The target is a bacterial RNA methyltransferase, or possibly one domain of it, with the sequence: MVTNKQLISFIKDKHGFVAQTCWIADVKRSNGVKVPIAHNRISPDSMSKPCPSDKVKLIVEALKYYNMIR

The starting antibody Fv, numbered sequentially along its heavy and light chains, is: VH: EVQLQQSGAELVRPGASVKLSCTTSGFILNLGFIHWVKQRPEQGLEWIGRLFPKDGTTKYDPKFQGKATITVDTSSNTAYLHLSSLTSEDTAVYYCDGRNPPKNLEYWGPGTSVTVSS VL: DIVMTQSPSSLTVTTGEKVTMTCKSSQSLSDYDDDDNLLTWYQQKPGQSPKLLIYWDDERASGVPDRFTGSGSGTDFTLSISGVQAEDLAVYYCQNRYDDPYTFGAGTKLELK

The predicted pose of the binder on its target:
């Protein structure tokens, strides 16, 4: 199972920013990936915020790299 | 199994350039990251930069801008570090570090010694 | 650039002792919305390449014995070795993976009596 830590590390190395877990969750939901609430080691306080529009494609790239979406 | 092989030791004169190679087996460069790290005898480790071979994205420590260029030949699974205008401060061991994000694994080459002397 | 300060510069211990070394960053290695730190520890044995030991400040890399424990928050990080063994003779480096450039500390050299 691909973790948020793996996604965050890839996004930082590739794109130079530290993604918030709530942004990752938002992008996962928009792309039909299940988002379990209790499995995230990143703070749950961030879950209510949508991903900024300029970050969406960059996070989608990470999901594609890990074969979580097409 | 993953192996990184690095080119042999270099003895070069000041002002010359050198191109170091890092050939990977069992690690598909186009699916990972390559980092280069410098280690001087009296000093610790210095991060030079990284390359994402799939699209050619690079990032360098500003201290190495103009000194170092990281390139890749994906058909041969080989990454390169080009060092220009060599001085005695470039005398070091240079490591390639291959990262496999899906497995959270890093694979280090054995290092290439570069000696710059007049 | 993020400055990574390691202490002590060297340690001399006997086998079986517990050792602790520290790494301090000049700024936080985490986003305040996320509590995880992008801090990596490496082990470099004499004559060898560095080896990944700990990532995300407390996660052991594959094959790393459980006597190695990483911890910390924000700017203050520790690496502990419970029951030091002869093969642990090495220099230990921390590295910032939070922001470019990915700077290293100067290292802590572990020596055995």
């Amino acid at each position: 199972m691909v973790t948020n830590k793996q996604l965050i590390s890839f996004i930082k190395d590739k794109h130079g920013f530290v993604a918030q877990t709530c942004w990752i969750a938002d992008v996962k939901r928009s792309n039909g990936v299940k988002v379990p609430i209790a499995h995230n080691r990143i703070s749950p306080d961030s879950m209510s915020k949508p991903c900024p529009s300029d970050k969406v494609k960059l996070i989608v790239e990470a999901l594609k790299y890990y074969n979580m979406i097409r | 199994e993953v192996q990184l092989q690095q080119s042999g030791a270099e003895l070069v004169r000041p002002g010359a350039s050198v191109k170091l190679s890092c050939t990977t087996s069992g690690f598909i460069l186009n699916l990972g990251f390559i980092h280069w790290v410098k280690q001087r005898p009296e000093q610790g480790l210095e991060w030079i930069g990284r390359l994402f071979p799939k699209d050619g994205t690079t990032k360098y420590d500003p201290k190495f801008q103009g000194k170092a260029t990281i390139t890749v030949d994906t058909s041969s699974n080989t990454a390169y570090l080009h060092l220009s205008s060599l001085t005695s401060e470039d005398t070091a061991v240079y490591y390639c570090d291959g990262r496999n994000p899906p497995k959270n694994l890093e694979y280090w080459g054995p290092g290439t010694s570069v000696t710059v002397s007049s | 650039d993020i400055v990574m300060t390691q202490s002590p510069s060297s340690l001399t211990v006997t086998t079986g002792e517990k050792v602790t070394m520290t790494c301090k960053s000049s700024q936080s290695l985490s986003d305040y919305d996320d509590d995880d730190n992008l801090l990596t520890w490496y082990q470099q044995k004499p004559g060898q390449s560095p080896k990944l030991l700990i990532y995300w400040d407390d996660e052991r890399a594959s094959g790393v014995p459980d006597r190695f424990t990483g911890s910390g928050s924000g700017t203050d990080f520790t690496l502990s070795i419970s029951g030091v063994q002869a093969e642990d003779l090495a220099v230990y480096y921390c590295q910032n993976r939070y922001d470019d450039p990915y700077t290293f500390g100067a290292g802590t050299k572990l020596e055995l009596k």

All structures and changes in binding described here are computed, and none has been confirmed by experiment.

## Round 1

Heavy F52D + light D34Y is likely, relative to the starting design, to be highly detrimental to binding. Heavy F52, in CDR-H2, rests against target F10, K14 and Y65, a largely nonpolar surface that a short, charged aspartate would cover poorly. Light D34 has no lasting contact to lose. The variant cannot be placed reliably on the target, and the starting design remains the working design.

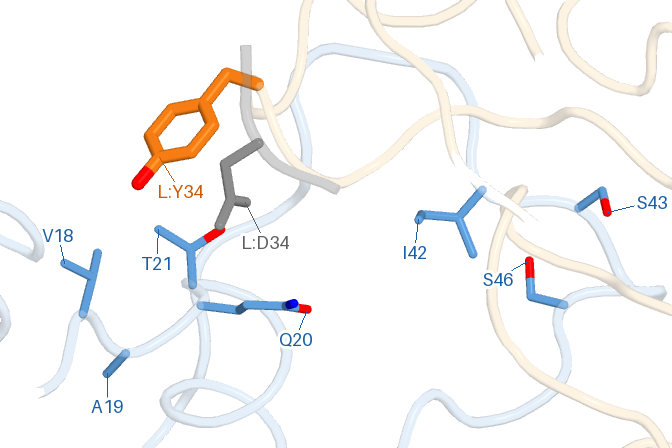
Light D34Y near target V18, A19, Q20 and T21, with the old side chain gray, the new one orange and the target's residues blue. Only one of the repeated predictions is pictured each time, with dashes for its possible hydrogen bonds; the discussion ignores those that don't recur across predictions.

## Round 2

Provided heavy F33Y + light Y98F is present, the binder's hold is predicted to loosen sharply. Heavy F33, in CDR-H1, lies against target F10, D13 and K14, where an added hydroxyl may fit badly. Light Y98 touches target V18 and hydrogen-bonds to K12 through its backbone, both of which phenylalanine could in principle preserve. No dependable complex emerges, and the pair is dropped.

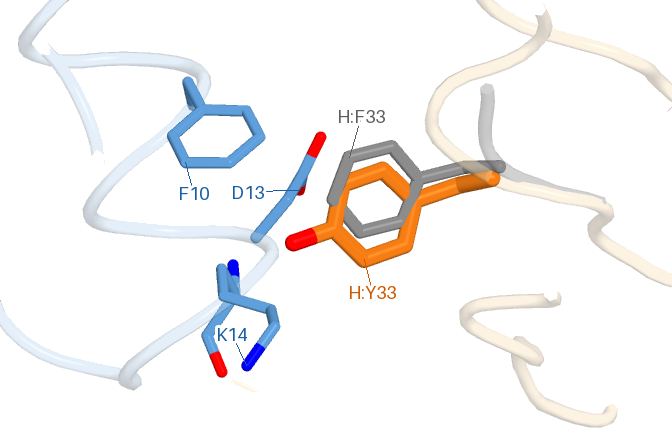
Heavy F33Y beside target F10, D13 and K14, overlaid on the earlier pose.

## Round 3

The computed outcome of heavy D55G + T57S is a large loss of binding. Heavy D55 forms a salt bridge with target K14, although it also sits near the like-charged E61. Glycine removes both attraction and repulsion, while heavy T57 only grazes K14. The lost bridge is a plausible cause, but the variant's placement is uncertain. Neither mutation is kept.

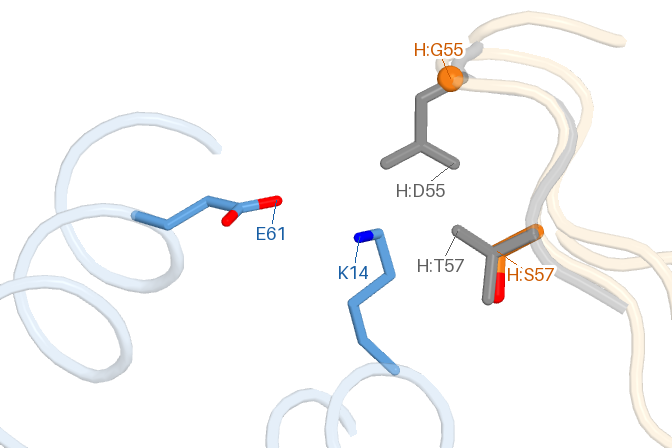
Heavy D55G + T57S near target K14 and E61, overlaid on the earlier pose.

## Round 4

Upon heavy G32A + D55N, the complex is expected to form far less readily. Asparagine keeps the size of heavy D55 but lacks the charge that pairs with target K14. Alanine adds a methyl group at heavy G32, which just brushes target Y65, and may restrict the loop's backbone. With no settled structure to separate these effects, both are discarded.

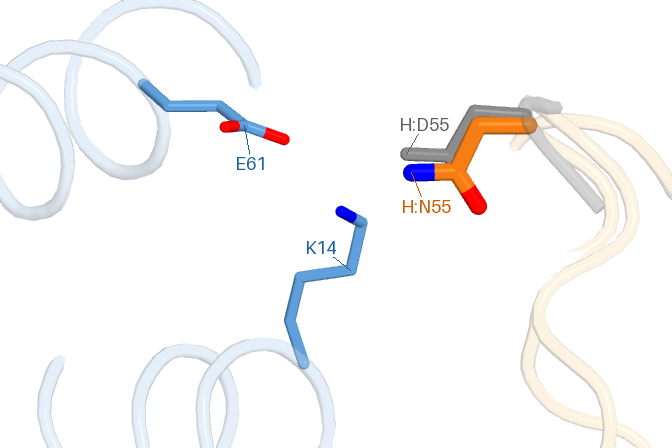
Heavy D55N near target K14 and E61, overlaid on the earlier pose.

## Round 5

The heavy G32F + light L38Y variant is predicted to associate far less readily than the working design. Both mutations introduce rings, one at the glycine bordering target Y65 and one at the CDR-L1 leucine that meets V18 in a target loop. Crowding is possible at either site, though the model is too uncertain to show it. The pair is set aside.

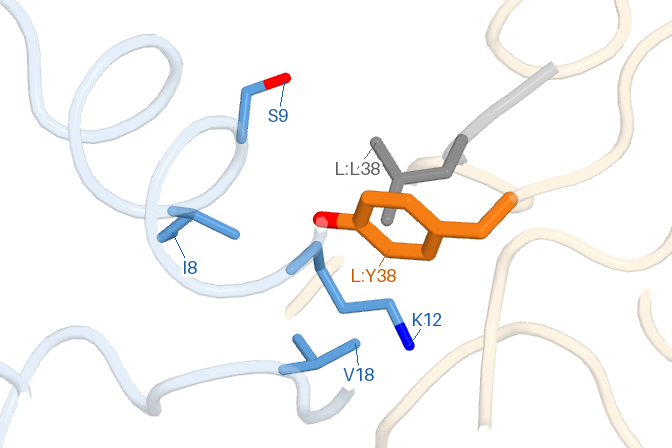
Light L38Y with target I8, S9, K12 and V18.

## Round 6

Heavy G32S + F52L is likely to be strongly detrimental to binding. Leucine keeps heavy position 52 hydrophobic but offers no flat face to target F10, K14 and Y65, so shape may matter here. However, serine again replaces heavy G32, which could itself account for the loss. No clear binding mode is found, and neither is retained.

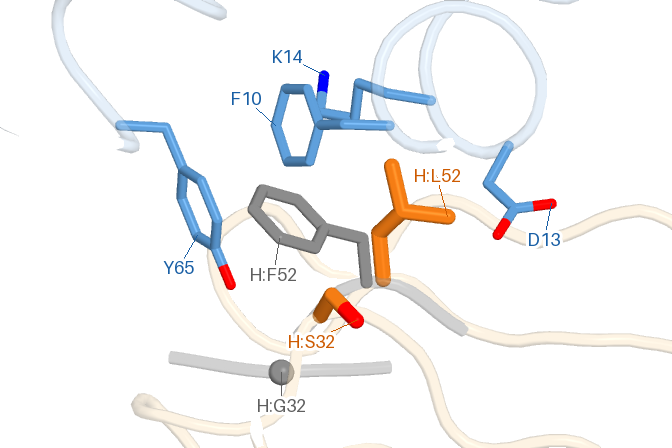
Heavy G32S + F52L near target F10, K14 and Y65, overlaid on the earlier pose.

## Round 7

With heavy L31R + F52H present, the hold on the target is expected to loosen greatly. Heavy L31 hydrogen-bonds to target Y65 through its backbone, which arginine need not disrupt. Histidine retains a ring at heavy position 52, but a smaller, more polar one, perhaps ill suited to target F10 and Y65. The new contacts are unresolved, and the working design stands.

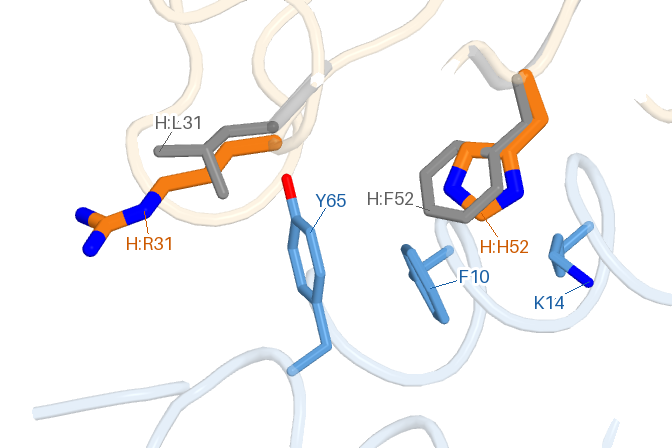
Heavy L31R + F52H near target F10, K14 and Y65, overlaid on the earlier pose.

## Round 8

The predicted outcome of heavy R50Y + P101W is a severe loss of binding. Heavy R50 leans on target D13 and hydrogen-bonds to its backbone; tyrosine removes a positive charge beside that acid. Heavy P101, in CDR-H3, contacts target Y65 and makes a backbone hydrogen bond to Y66, in a space tryptophan may overfill. The variant finds no convincing position and is dropped.

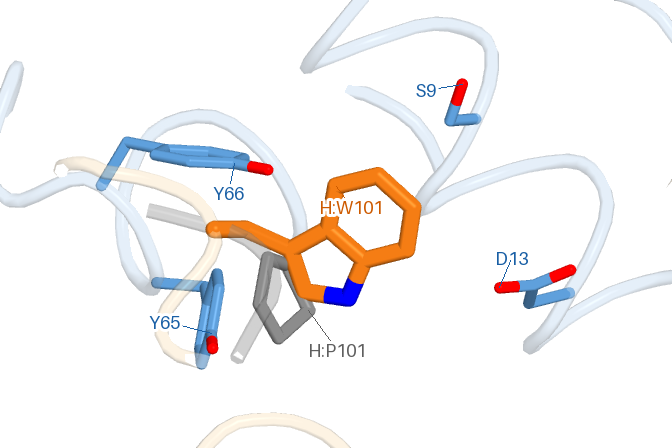
Heavy P101W with target S9, D13, Y65 and Y66.

## Round 9

Upon heavy D55R + light D31E, the modelled complex forms much less readily. Arginine at heavy position 55 could pair with target E61, but it would also turn the salt bridge with K14 into a repulsion. Glutamate lengthens light D31, which touches target V18. Neither new side chain can be located reliably, and neither is kept.

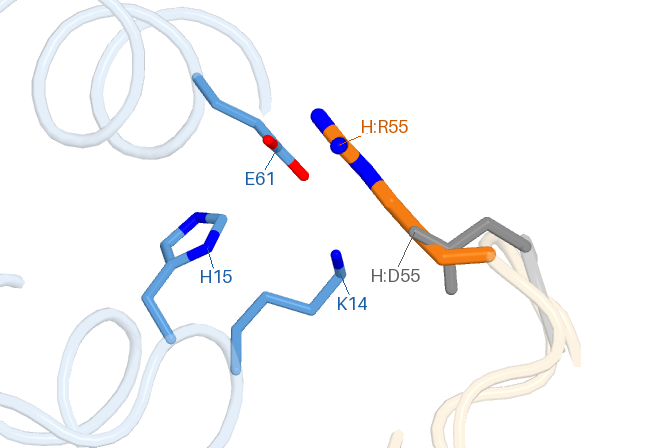
Heavy D55R near target K14, H15 and E61, overlaid on the earlier pose.

## Round 10

The heavy F52Q + light D36Q variant is expected to associate much less readily. One glutamine replaces the ring against target F10, K14 and Y65, and the other neutralizes a salt bridge to target K5. Either could be costly, and no trustworthy structure distinguishes them. The pair is discarded.

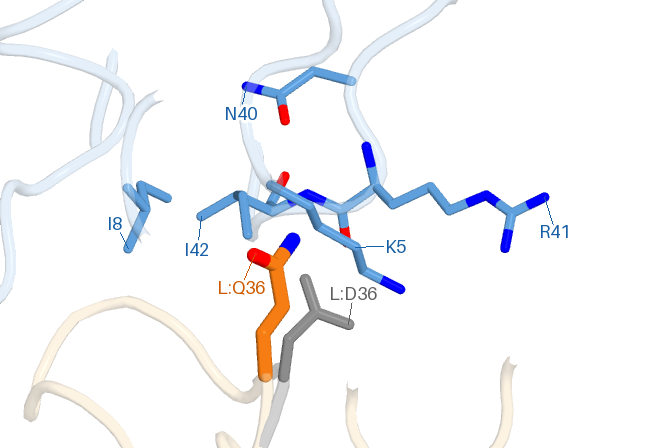
Light D36Q near target K5 and I8, overlaid on the earlier pose.

## Round 11

Heavy D55S + light L38R is likely to be very detrimental to binding. Serine, like glycine, asparagine and arginine before it, offers target K14 no negative charge, which suggests that the salt bridge outweighs the repulsion from E61. Light R38 also puts a charge where leucine meets the nonpolar target V18. The binding mode is undetermined, and both are dropped.

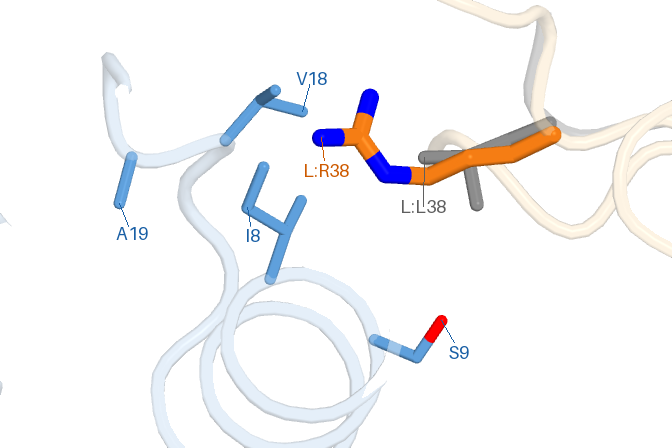
Light L38R near target I8, S9, V18 and A19, overlaid on the earlier pose.

## Round 12

Provided heavy F33I + light D34G is present, the predicted hold loosens sharply. Isoleucine is hydrophobic, but its branched shape may not span target F10, D13 and K14 as the ring does. Light D34 has no steady partner, though glycine could make its loop more flexible. No reliable complex results, and the working design is unchanged.

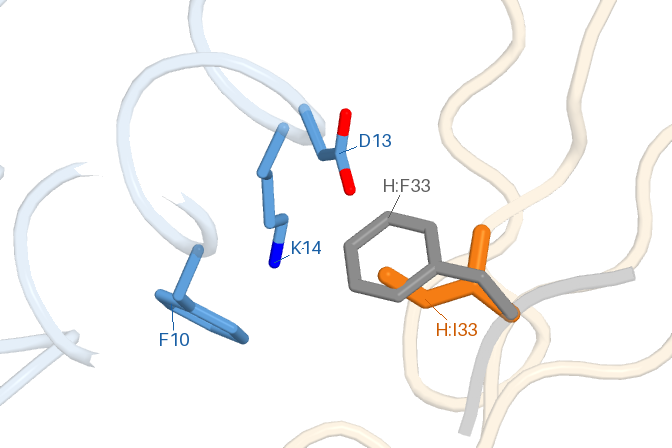
Heavy F33I with target F10, D13 and K14.

## Round 13

The computed outcome of heavy F33Y + light D34M is a large loss of binding, with no well-defined complex. Tyrosine now fares poorly alongside two different mutations, hinting that the site against target F10, D13 and K14 does not accommodate its hydroxyl. Yet every variant that replaces light D34 also fares poorly, so an indirect role for that acid remains possible. Neither is retained.

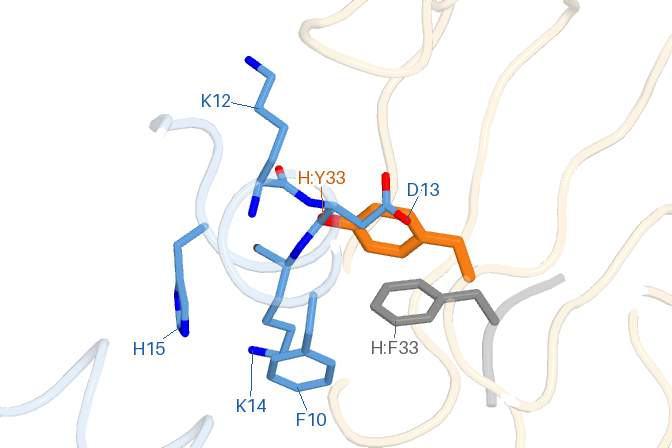
Heavy F33Y near target F10, D13 and K14, overlaid on the earlier pose.

## Round 14

Upon heavy F33L + light D35E, the complex is predicted to form far less readily. The light mutation preserves charge at a position without persistent contact, so suspicion falls on heavy L33, which may cover target F10, D13 and K14 less fully than phenylalanine. The model is too uncertain to confirm this, and the starting design remains in place.

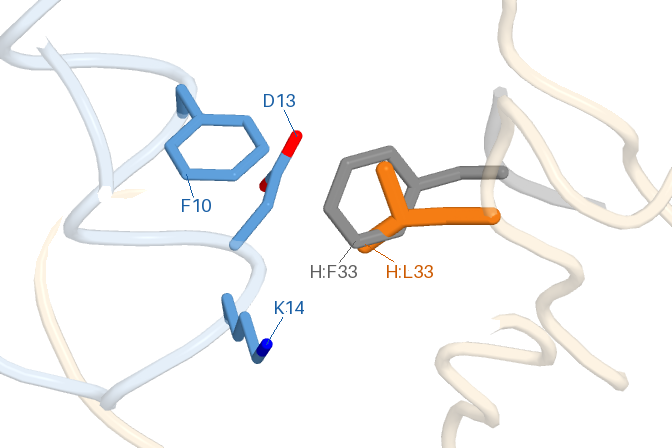
Heavy F33L with target F10, D13 and K14.

## Round 15

The heavy P102R + light Y32S variant is predicted to associate more readily than the working design. Heavy P102, in CDR-H3, rests on target Y65 and Y66 and makes a backbone hydrogen bond to Q6. Arginine keeps both tyrosine contacts and exchanges that bond for one to the backbone of Y65. Its long chain and terminal hydrogen-bond donors plausibly suit a site offering both rings and backbone carbonyls. Light position 32 has no steady contact before or after, but an indirect contribution cannot be excluded. Both mutations enter the working design.

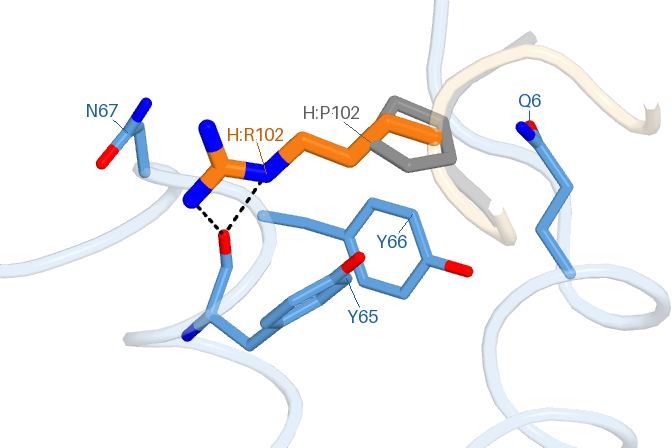
Heavy P102R with target Q6, Y65, Y66 and N67.

## Round 16

Heavy F33D + N104L is likely to be highly detrimental relative to the new working design. Aspartate removes the ring from target F10 and K14 and brings a negative charge toward D13. Leucine replaces the polar heavy N104, which touches target Q6 in the starting design. The variant cannot be positioned with any certainty and is discarded.

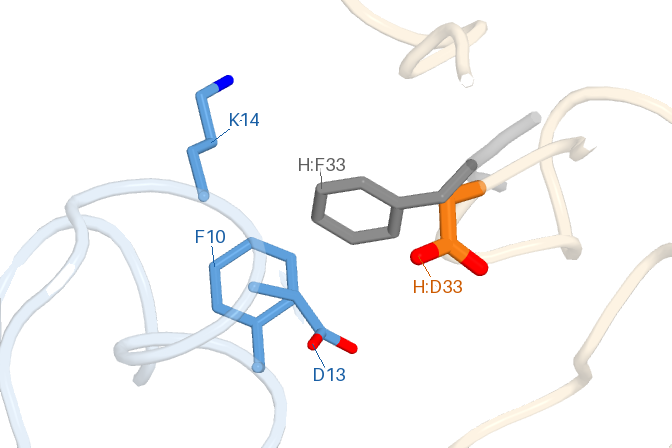
Heavy F33D with target F10, D13 and K14.

## Round 17

With heavy P101H + light Y98R present, the binder's hold is expected to tighten. In the working design, heavy P101 touches target F10 and Y65 and hydrogen-bonds through its backbone to Y66. Histidine gives up Y65 but keeps the others, lies against target S9 and D13, and adds a hydrogen bond to D13 and a backbone bond to Q6. A compact polar ring may suit this helical face better than the tryptophan of round 8, although that came with heavy R50Y.

Light R98 touches target V18 as tyrosine does. Elsewhere, heavy R102 gains a backbone hydrogen bond to target Q6, and light S32 now meets target Q20. The new contacts point toward histidine without isolating its effect, and both mutations are carried forward.

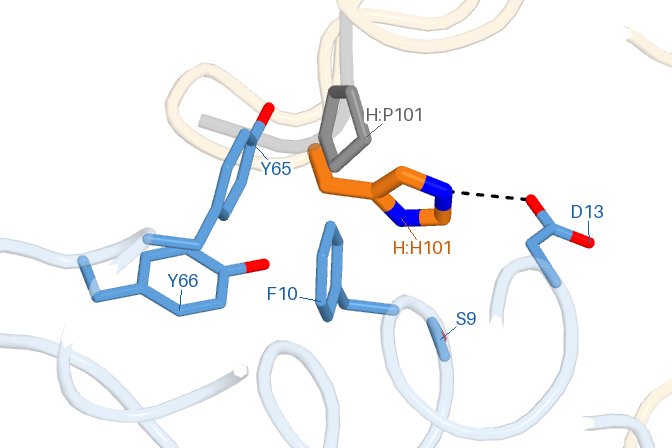
Heavy P101H with target S9, F10, D13, Y65 and Y66.

## Round 18

The predicted outcome of heavy F33T + light R97L is a loss of binding, milder than with the other heavy F33 replacements. Threonine stays against target D13 and hydrogen-bonds to it, but loses F10 and K14, suggesting that a polar bond does not repay the ring's broad coverage. Light R97 only skims target K12 and D13, and leucine retains just the faint K12 contact. Neither mutation is kept.

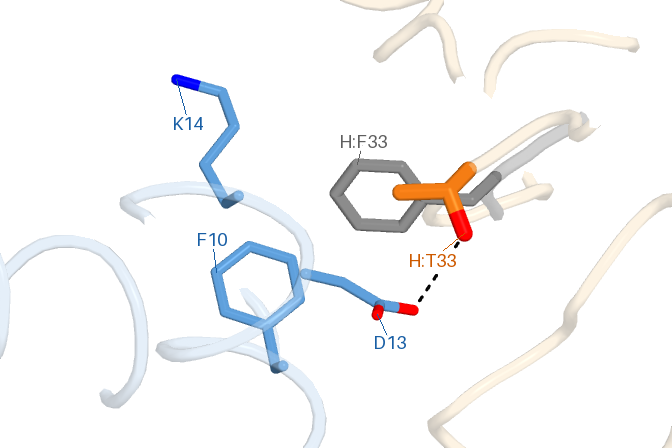
Heavy F33T with target F10, D13 and K14.

## What the predictions favor

The best design is that of round 17, carrying heavy P101H + P102R and light Y32S + Y98R. It is predicted to bind far better than the starting design, with moderate confidence in its modelled interface. Its sequence is: VH: EVQLQQSGAELVRPGASVKLSCTTSGFILNLGFIHWVKQRPEQGLEWIGRLFPKDGTTKYDPKFQGKATITVDTSSNTAYLHLSSLTSEDTAVYYCDGRNHRKNLEYWGPGTSVTVSS VL: DIVMTQSPSSLTVTTGEKVTMTCKSSQSLSDSDDDDNLLTWYQQKPGQSPKLLIYWDDERASGVPDRFTGSGSGTDFTLSISGVQAEDLAVYYCQNRRDDPYTFGAGTKLELK

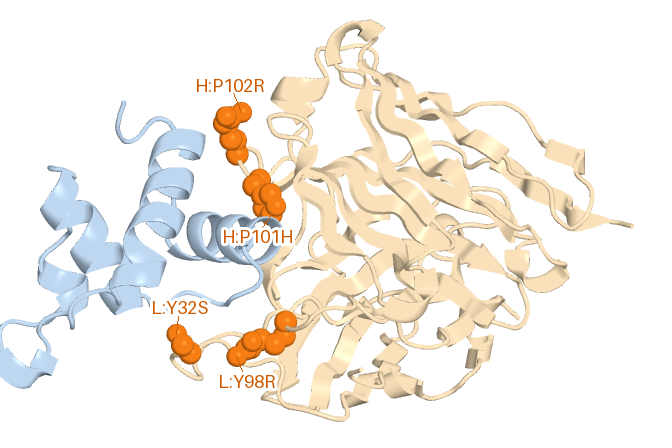
The whole final complex, with the target pale blue, the binder pale orange and the side chains that differ from the start as orange spheres.

The predictions favor phenylalanines at heavy positions 33 and 52, together covering target F10, D13, K14 and Y65. In CDR-H3, they favor a compact hydrogen-bonding ring at heavy 101 against target D13 and arginine at heavy 102 along Y65 and Y66. The target's lysines are met by acids: K14 by heavy D55, K5 by light D36 and E59, and K12 by light D100. Heavy R50 and light Y102 hydrogen-bond to target D13, light W56 covers K5 and I8 and bonds to S9, and light R98, S32 and D33 reach V18, Q20 and T21, respectively.

The changes to avoid are replacing either phenylalanine, even conservatively, removing the charge of heavy D55, and enlarging heavy G32 or light L38. Because every mutation is tested in a pair, these preferences are inferences from recurring patterns.